# Fitting a minibinder helix to GreA

A proline stands out at this site on the transcription elongation factor GreA: its rigid, nonpolar ring sits in a helical stretch and faces an 87-residue minibinder. All effects on binding described here are estimated from computed structures, and none has been tested experimentally.

Target sequence: MQTPKRKSEQTRRYNDDDNYLTPEKIQELKNELERLEQQIRPKVVEDLTAAREMGDLSENAAYSYAKGRLAGIDRRLFEINEKLKNAIVIQRGAGENGAVCIGSTVTVRINNQERIFEITGSQETDPGSGRISHRSPVGSALLGHIIGDIVQIKITDHKVDYEIIKII

Starting binder: QPEVEEELDGKSAKALLKEIASSEGNYVTPIERKKLEDGTYSALFKVNLDGEEKYYLFITDDPDVFYNFLIQAIELSWRGEQYRKNQ

Structure prediction before any mutation:
């Protein structure tokens, strides 16, 4: 008894399989949920109700604006609830036996320079600051390794050695 | 070979990566890297900023700057692919 999935639903399902979130992100989402439910949505519903009382709804700009805002709010509420429902909490620190895991901050040596990467879920990345997904090229290559390991990462058509020197 | 919009040094390449990183819809596609006869390094890459695609050439004689650039470009390329999958 399964209905055929729409193309957008299939794309969203296949692309959204990383549910790892930091405690800070979870709290941020809970705060946004509360604000949307307790403050923003009720005000927009009031605006919609007031605009409806102004007559011809098909050409009422205030009604159209409020209706669009409400749809956007409800879409965001759905997204937040799905993220919280499926969330897997990231524990910061090294994994078993001191190995790199999601939540680890890893210092590597590349040639003559040190670089710091924070391994996180796909929803909290910032590559410019070194926050990378555990599924990204660099992040996935580092997972499971320990201090002293040399990891090869493919960059375009050649490989570069990363020596792990610190994991926290 | 595509027409290059601009040839970048280390400072301008770093600034461009920061601009690419500033929005999830921006992305970069590394195309080619090579070590030139004179010992400098070059990277050809395509950048999409706000829907506009342009080609850039990054040239430097500093291998540490060069590989740091490539690492960031690869991570941003991957991020861009993930963003497009989710649209």
């Amino acid at each position: 008894m399964q209905t055929p999935k729409r193309k957008s639903e299939q794309t969203r399902r296949y692309n959204d399989d990383d549910n790892y979130l930091t405690p800070e992100k979870i709290q941020e989402l809970k705060n946004e949920l509360e604000r949307l439910e307790q403050q923003i949505r009720p005000k927009v519903v009031e605006d919609l109700t007031a605009a409806r009382e102004m007559g011809d709804l098909s050409e009422n700009a205030a009604y159209s604006y409020a209706k669009g805002r409400l749809a956007g709010i409800d879409r965001r509420l759905f997204e937040i609830n799905e993220k919280l429902k499926n969330a897997i909490v990231i524990q910061r620190g090294a994994g078993e036996n001191g190995a790199v895991c999601i939540g680890s901050t890893v210092t590597v040596r590349i040639n003559n320079q040190e670089r710091i990467f924070e391994i996180t879920g796909s929803q909290e990345t910032d590559p410019g600051s070194g926050r990378i997904s555990h599924r990204s090229p660099v992040g996935s290559a580092l997972l499971g390794h320990i201090i002293g390991d040399i990891v090869q990462i493919k960059i375009t058509d050649h490989k570069v050695d990363y020596e792990i020197i610190k994991i926290i | 070979q595509p027409e290059v919009e601009e040839e970048l040094d280390g400072k301008s390449a770093k600034a461009l990566l920061k601009e690419i990183a500033s929005s999830e819809g921006n992305y970069v596609t590394p195309i080619e890297r090579k070590k030139l006869e004179d010992g400098t390094y070059s990277a050809l890459f395509k950048v999409n900023l706000d829907g506009e695609e342009k080609y850039y050439l990054f040239i430097t004689d500093d291998p540490d700057v060069f590989y740091n650039f490539l690492i960031q470009a690869i991570e941003l390329s991957w991020r861009g692919e993930q963003y497009r999958k989710n649209q």

That proline is target Pro127. The binder meets it with its second helix, which also lies across target strand residues Arg115, Phe117 and Ile155. Every edit below is to the binder, and each design is built on and compared with the baseline, meaning the best design so far.

## 1. p.Ile74Leu

With p.Ile74Leu, predicted binding is essentially unchanged. Ile74, on the second helix, rests against target Ile155. Leucine keeps that contact and also reaches target Pro137, but with no evident benefit, so the baseline keeps isoleucine.

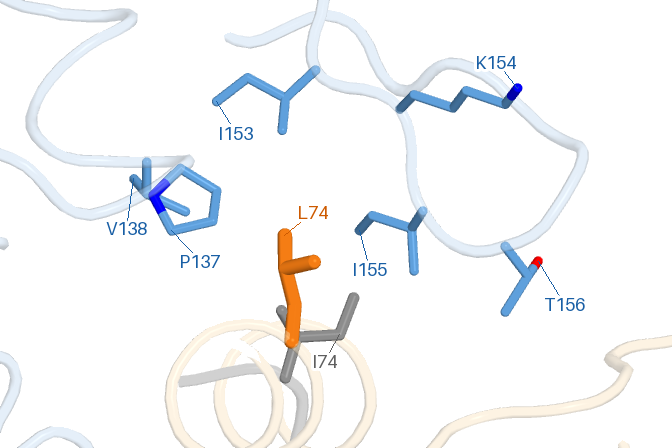
The p.Ile74Leu edit near target Pro137 and Ile155, with the old side chain gray, the new one orange and target residues blue. These views use one predicted model apiece and draw its polar contacts as dashes; only those that persist from model to model count as bonds in the text.

## 2. p.Leu70Val/p.Leu76Phe/p.Asn86Gln

The p.Leu70Val/p.Leu76Phe/p.Asn86Gln design ranks worse and is set aside. Along the helix, Val70 still meets target Ile155 and Phe76 still meets target Pro127, while position 86 trades packing against target Asn15 for a glancing contact with Asp18. Binder Arg33, on the second strand, gains contact with target Ile155 and a hydrogen bond to Thr156. The smaller valine may cover Ile155 less well, but no single edit can be blamed.

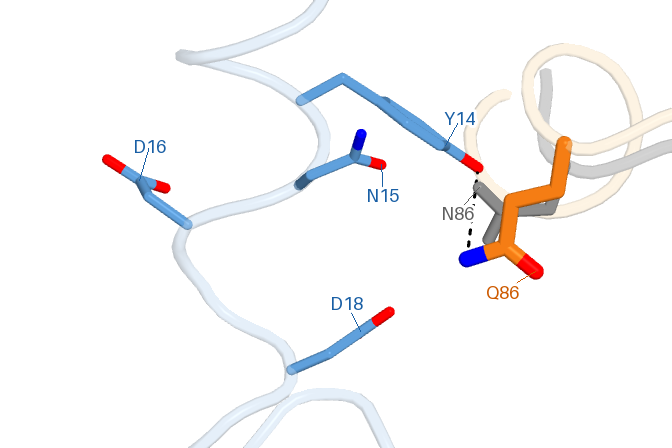
The p.Asn86Gln edit beside target Asn15 and Asp18.

## 3. p.Gln72Tyr

The p.Gln72Tyr design is predicted to bind more tightly and becomes the baseline. Glutamine at this helix position only grazes target Gly128, whereas tyrosine lies against both Pro127 and Gly128. Aromatic rings often stack well on proline, and glycine leaves its backbone accessible, which probably explains the gain.

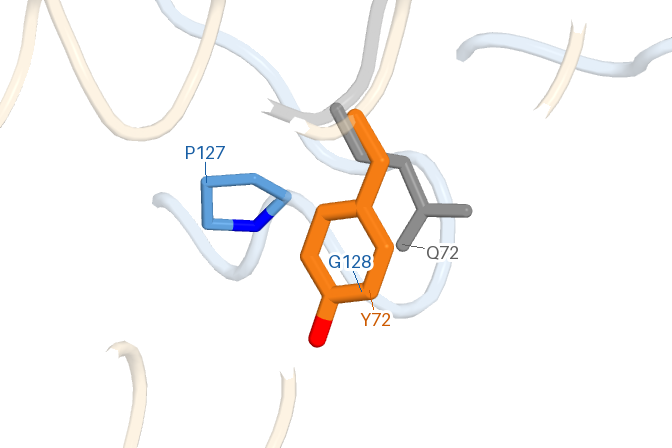
The p.Gln72Tyr edit with target Pro127 and Gly128.

## 4. p.Leu76Ser

By the model, p.Leu76Ser makes the design far less likely to bind, so leucine stays. In the baseline, Leu76 only brushes target Pro127, yet the serine version cannot be placed reliably on GreA. That faint contact does not explain so large a loss. Serine may instead weaken the helix or the binder's own packing.

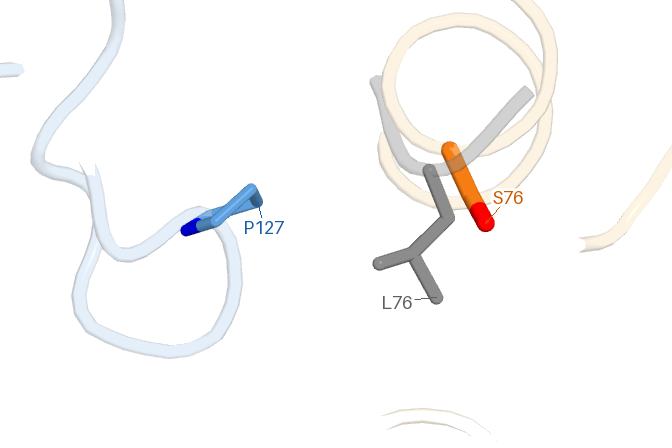
The p.Leu76Ser edit near target Pro127, overlaid on the baseline pose.

## 5. p.Tyr72Trp

Predicted affinity is lower with p.Tyr72Trp, and tyrosine is retained. Both rings cover target Pro127 and Gly128, so the contacts alone do not separate them. The larger indole may simply fit this small patch less well.

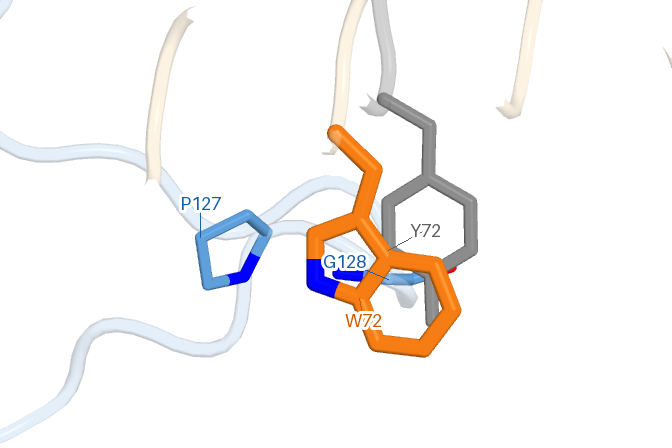
The p.Tyr72Trp edit with target Pro127 and Gly128.

## 6. p.Asp64Asn

With p.Asp64Asn, predicted binding is improved, and the edit joins the baseline. Position 64, early in the second helix, leans on target Gln113 before and after. Since the edit removes a negative charge while preserving size, a neutral amide may be easier to accommodate here.

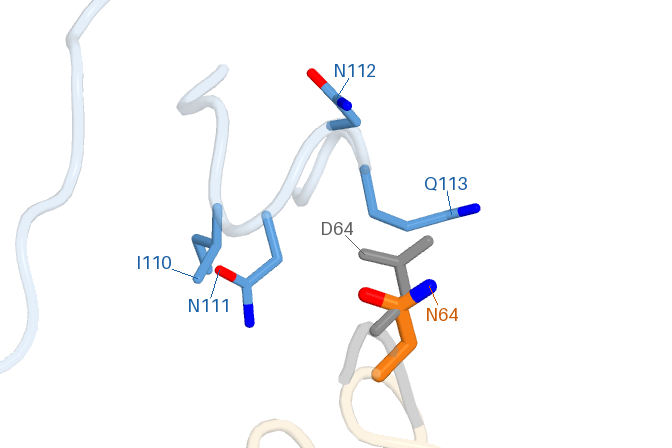
The p.Asp64Asn edit beside target Asn111 and Gln113.

## 7. p.Ile74Met

The p.Ile74Met design is predicted to bind much more weakly and is dropped. Methionine keeps the contact with target Ile155 and adds Pro137 and Ile153, so touching more residues is no guarantee of a better interface. Its longer, flexible chain may be costly to fit where the more compact isoleucine and leucine both serve.

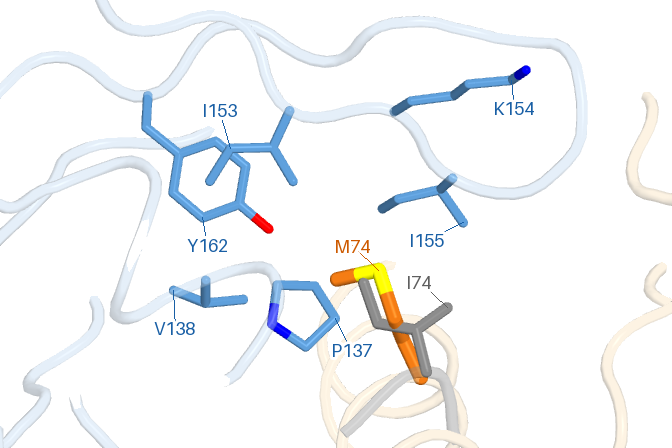
The p.Ile74Met edit among target Pro137, Ile153 and Ile155.

## 8. p.Glu75Arg/p.Trp78Asp/p.Arg79Phe

The combination p.Glu75Arg/p.Trp78Asp/p.Arg79Phe ranks far worse and is discarded, having no dependable bound arrangement. In the baseline, Glu75 nestles among target Pro127, Ile132 and Val138, hydrogen bonding to Ser136 and the Val138 backbone. Binder Trp78 covers target Ser133, Arg135, Ser136 and Pro137, while binder Arg79 has no lasting contact.

Arginine cannot replace a carboxylate as a hydrogen bond acceptor, and aspartate lacks tryptophan's broad face. Either could account for the loss, but the edits are not separated.

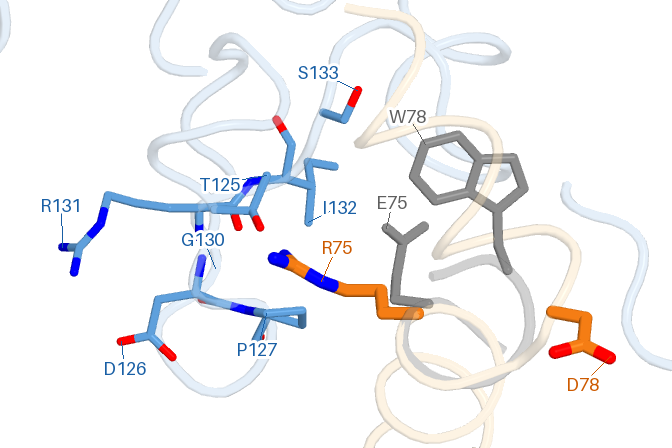
The p.Glu75Arg/p.Trp78Asp edits overlaid on the baseline pose, near target Pro127, Ile132 and Ser133.

## 9. p.Ser23Asp/p.Tyr67Met/p.Asn68Asp

For p.Ser23Asp/p.Tyr67Met/p.Asn68Asp, predicted affinity is higher, and all three edits carry forward. Binder Asn68 only skims target Arg115 in the baseline, but Asp68 forms a salt bridge with it. Position 67 keeps target Val160 and exchanges Asn111 for Ile110 and Arg115. Loop position 23 has no consistent target contact either way.

Elsewhere, binder Asn64 gains a backbone hydrogen bond to Arg115, and binder Ile71 loses touch with target Tyr162. Better pairing around the arginine is a plausible cause, though the credit belongs to the set.

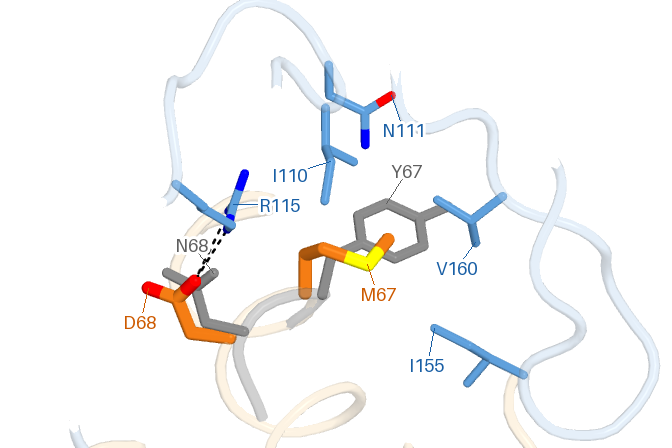
The p.Tyr67Met/p.Asn68Asp edits with target Ile110, Arg115 and Val160.

## 10. p.Ile31Leu/p.Phe58Tyr/p.Ile74Leu

The p.Ile31Leu/p.Phe58Tyr/p.Ile74Leu design ranks about level with the baseline, which stands. On the binder's strands, position 31 still just grazes target Thr156, and position 58 still makes no stable target contact. Leu74 again adds target Pro137 to its Ile155 contact, consistent with its neutral result alone.

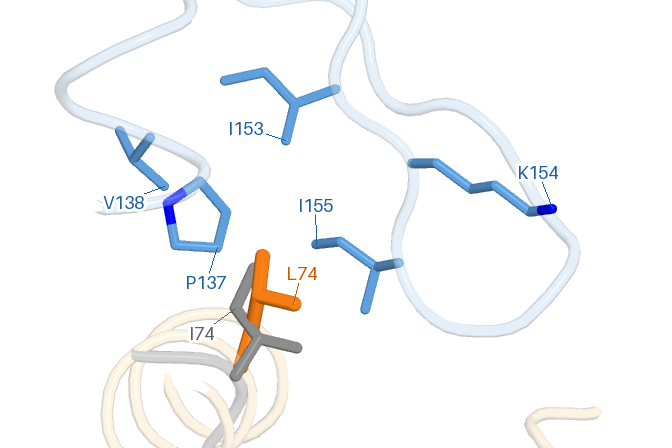
The p.Ile74Leu edit near target Pro137, Ile153 and Ile155.

## 11. p.Glu24Asp/p.Met67Phe/p.Gln82Asp

With p.Glu24Asp/p.Met67Phe/p.Gln82Asp, predicted binding is sharply reduced, and nothing is kept. The model finds no convincing complex. Of the replaced residues, only Met67 steadily touches the target, at Ile110, Arg115 and Val160. A rigid ring might disturb the neighboring salt bridge, but earlier baselines accommodate tyrosine here, so the edits at loop position 24 and helix position 82 may also matter.

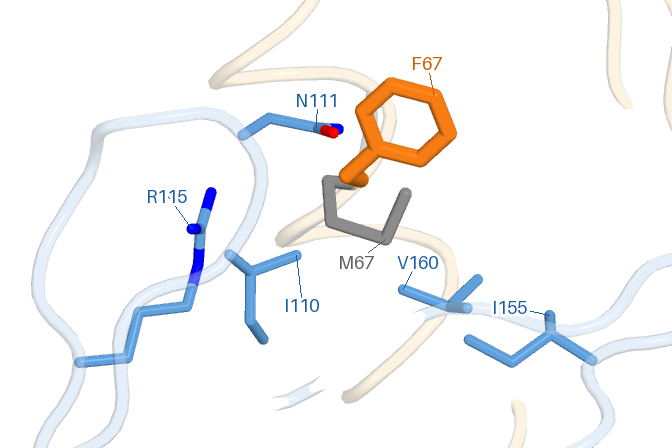
The p.Met67Phe edit overlaid on the baseline pose, near target Ile110, Arg115 and Val160.

## 12. p.Glu24Phe/p.Trp78Leu/p.Asn86Phe

The p.Glu24Phe/p.Trp78Leu/p.Asn86Phe design is much less likely to bind, by the model, and is rejected. Its placement on GreA is uncertain. Binder Glu24 and Asn86 have no persistent target contacts in the baseline, so suspicion falls on position 78, where leucine probably cannot span the target surface from Ser133 to Pro137.

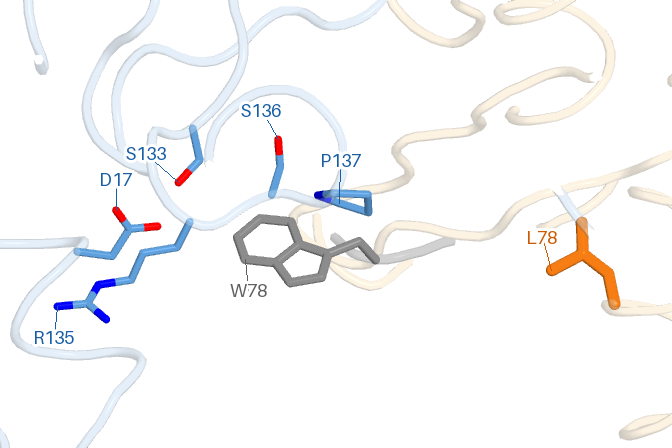
The p.Trp78Leu edit overlaid on the baseline pose, by target Ser133, Arg135 and Pro137.

## 13. p.Ile71Leu/p.Trp78Val/p.Asn86Val

For p.Ile71Leu/p.Trp78Val/p.Asn86Val, predicted affinity is far lower, leaving the baseline in place. No trustworthy bound structure emerges. Valine offers even less surface than leucine to replace Trp78, although altering binder Ile71, which sits on target Phe117, could contribute too.

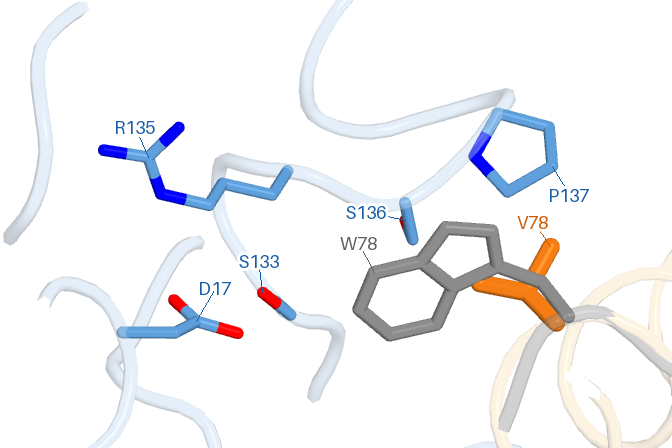
The p.Trp78Val edit overlaid on the baseline pose, by target Ser133, Arg135 and Pro137.

## 14. p.Asn86Val

On its own, p.Asn86Val leaves predicted binding about the same and is not adopted. Valine meets target Tyr14 where asparagine has no regular partner, but this end of the helix seems to add little. That points to positions 71 and 78 as the likelier source of the loss in design 13.

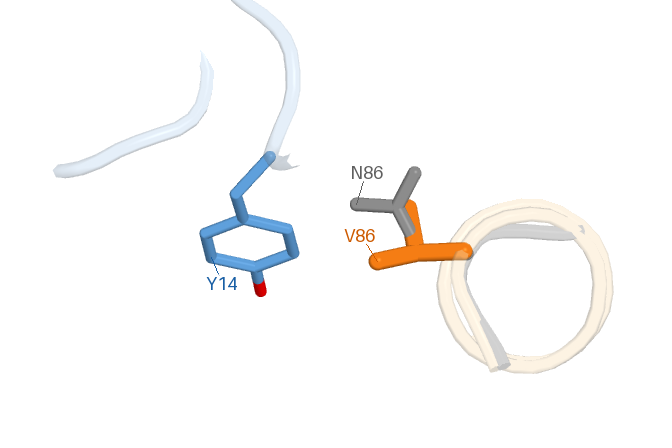
The p.Asn86Val edit beside target Tyr14, with the old binder overlaid on the new pose.

## 15. p.Asn64Phe/p.Tyr72His/p.Ile74Trp

The p.Asn64Phe/p.Tyr72His/p.Ile74Trp design ranks far worse and is not kept. It cannot be positioned with confidence. Each edit replaces an interface residue: Asn64 at target Gln113 and Arg115, Tyr72 at target Pro127 and Gly128, and Ile74 at target Ile155. Crowding by Trp74 would fit the methionine result, but its effect is not isolated.

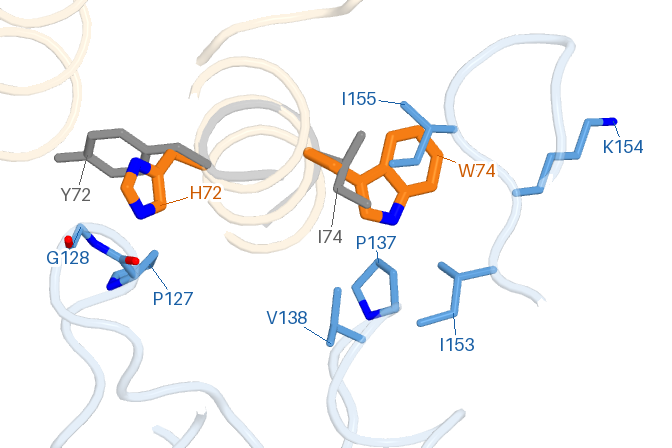
The p.Tyr72His/p.Ile74Trp edits overlaid on the baseline pose, near target Pro127, Gly128 and Ile155.

## What GreA wants from a binder

The best overall is design 9, which carries p.Ser23Asp/p.Asp64Asn/p.Tyr67Met/p.Asn68Asp/p.Gln72Tyr and is predicted to bind far more tightly than the start.

Final binder: QPEVEEELDGKSAKALLKEIASDEGNYVTPIERKKLEDGTYSALFKVNLDGEEKYYLFITDDPNVFMDFLIYAIELSWRGEQYRKNQ

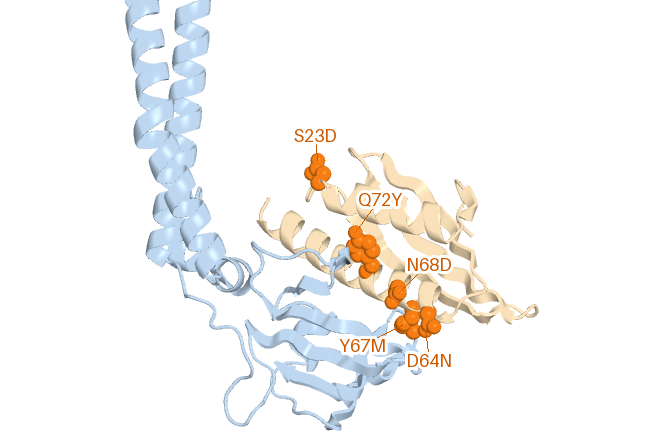
The final complex, with GreA pale blue, the binder pale orange and side chains that differ from the start as orange spheres.

The binder's second helix carries the interface. Single edits show that the predictions favor tyrosine at 72 against target Pro127 and Gly128, a neutral amide at 64 beside target Gln113, and isoleucine or leucine at 74 against target Ile155. As part of a set, they also favor flexible, nonpolar Met67 and acidic Asp68 around target Arg115.

The best models retain nonpolar Leu70 and Ile71 on the target's strands, Glu75 as a hydrogen bond acceptor for target Ser136 and Val138, and the broad ring of Trp78 beside it, though these binder positions are only edited in combinations. The predictions argue against methionine at 74, tryptophan at 72, serine at 76 and, less directly, small replacements for Trp78.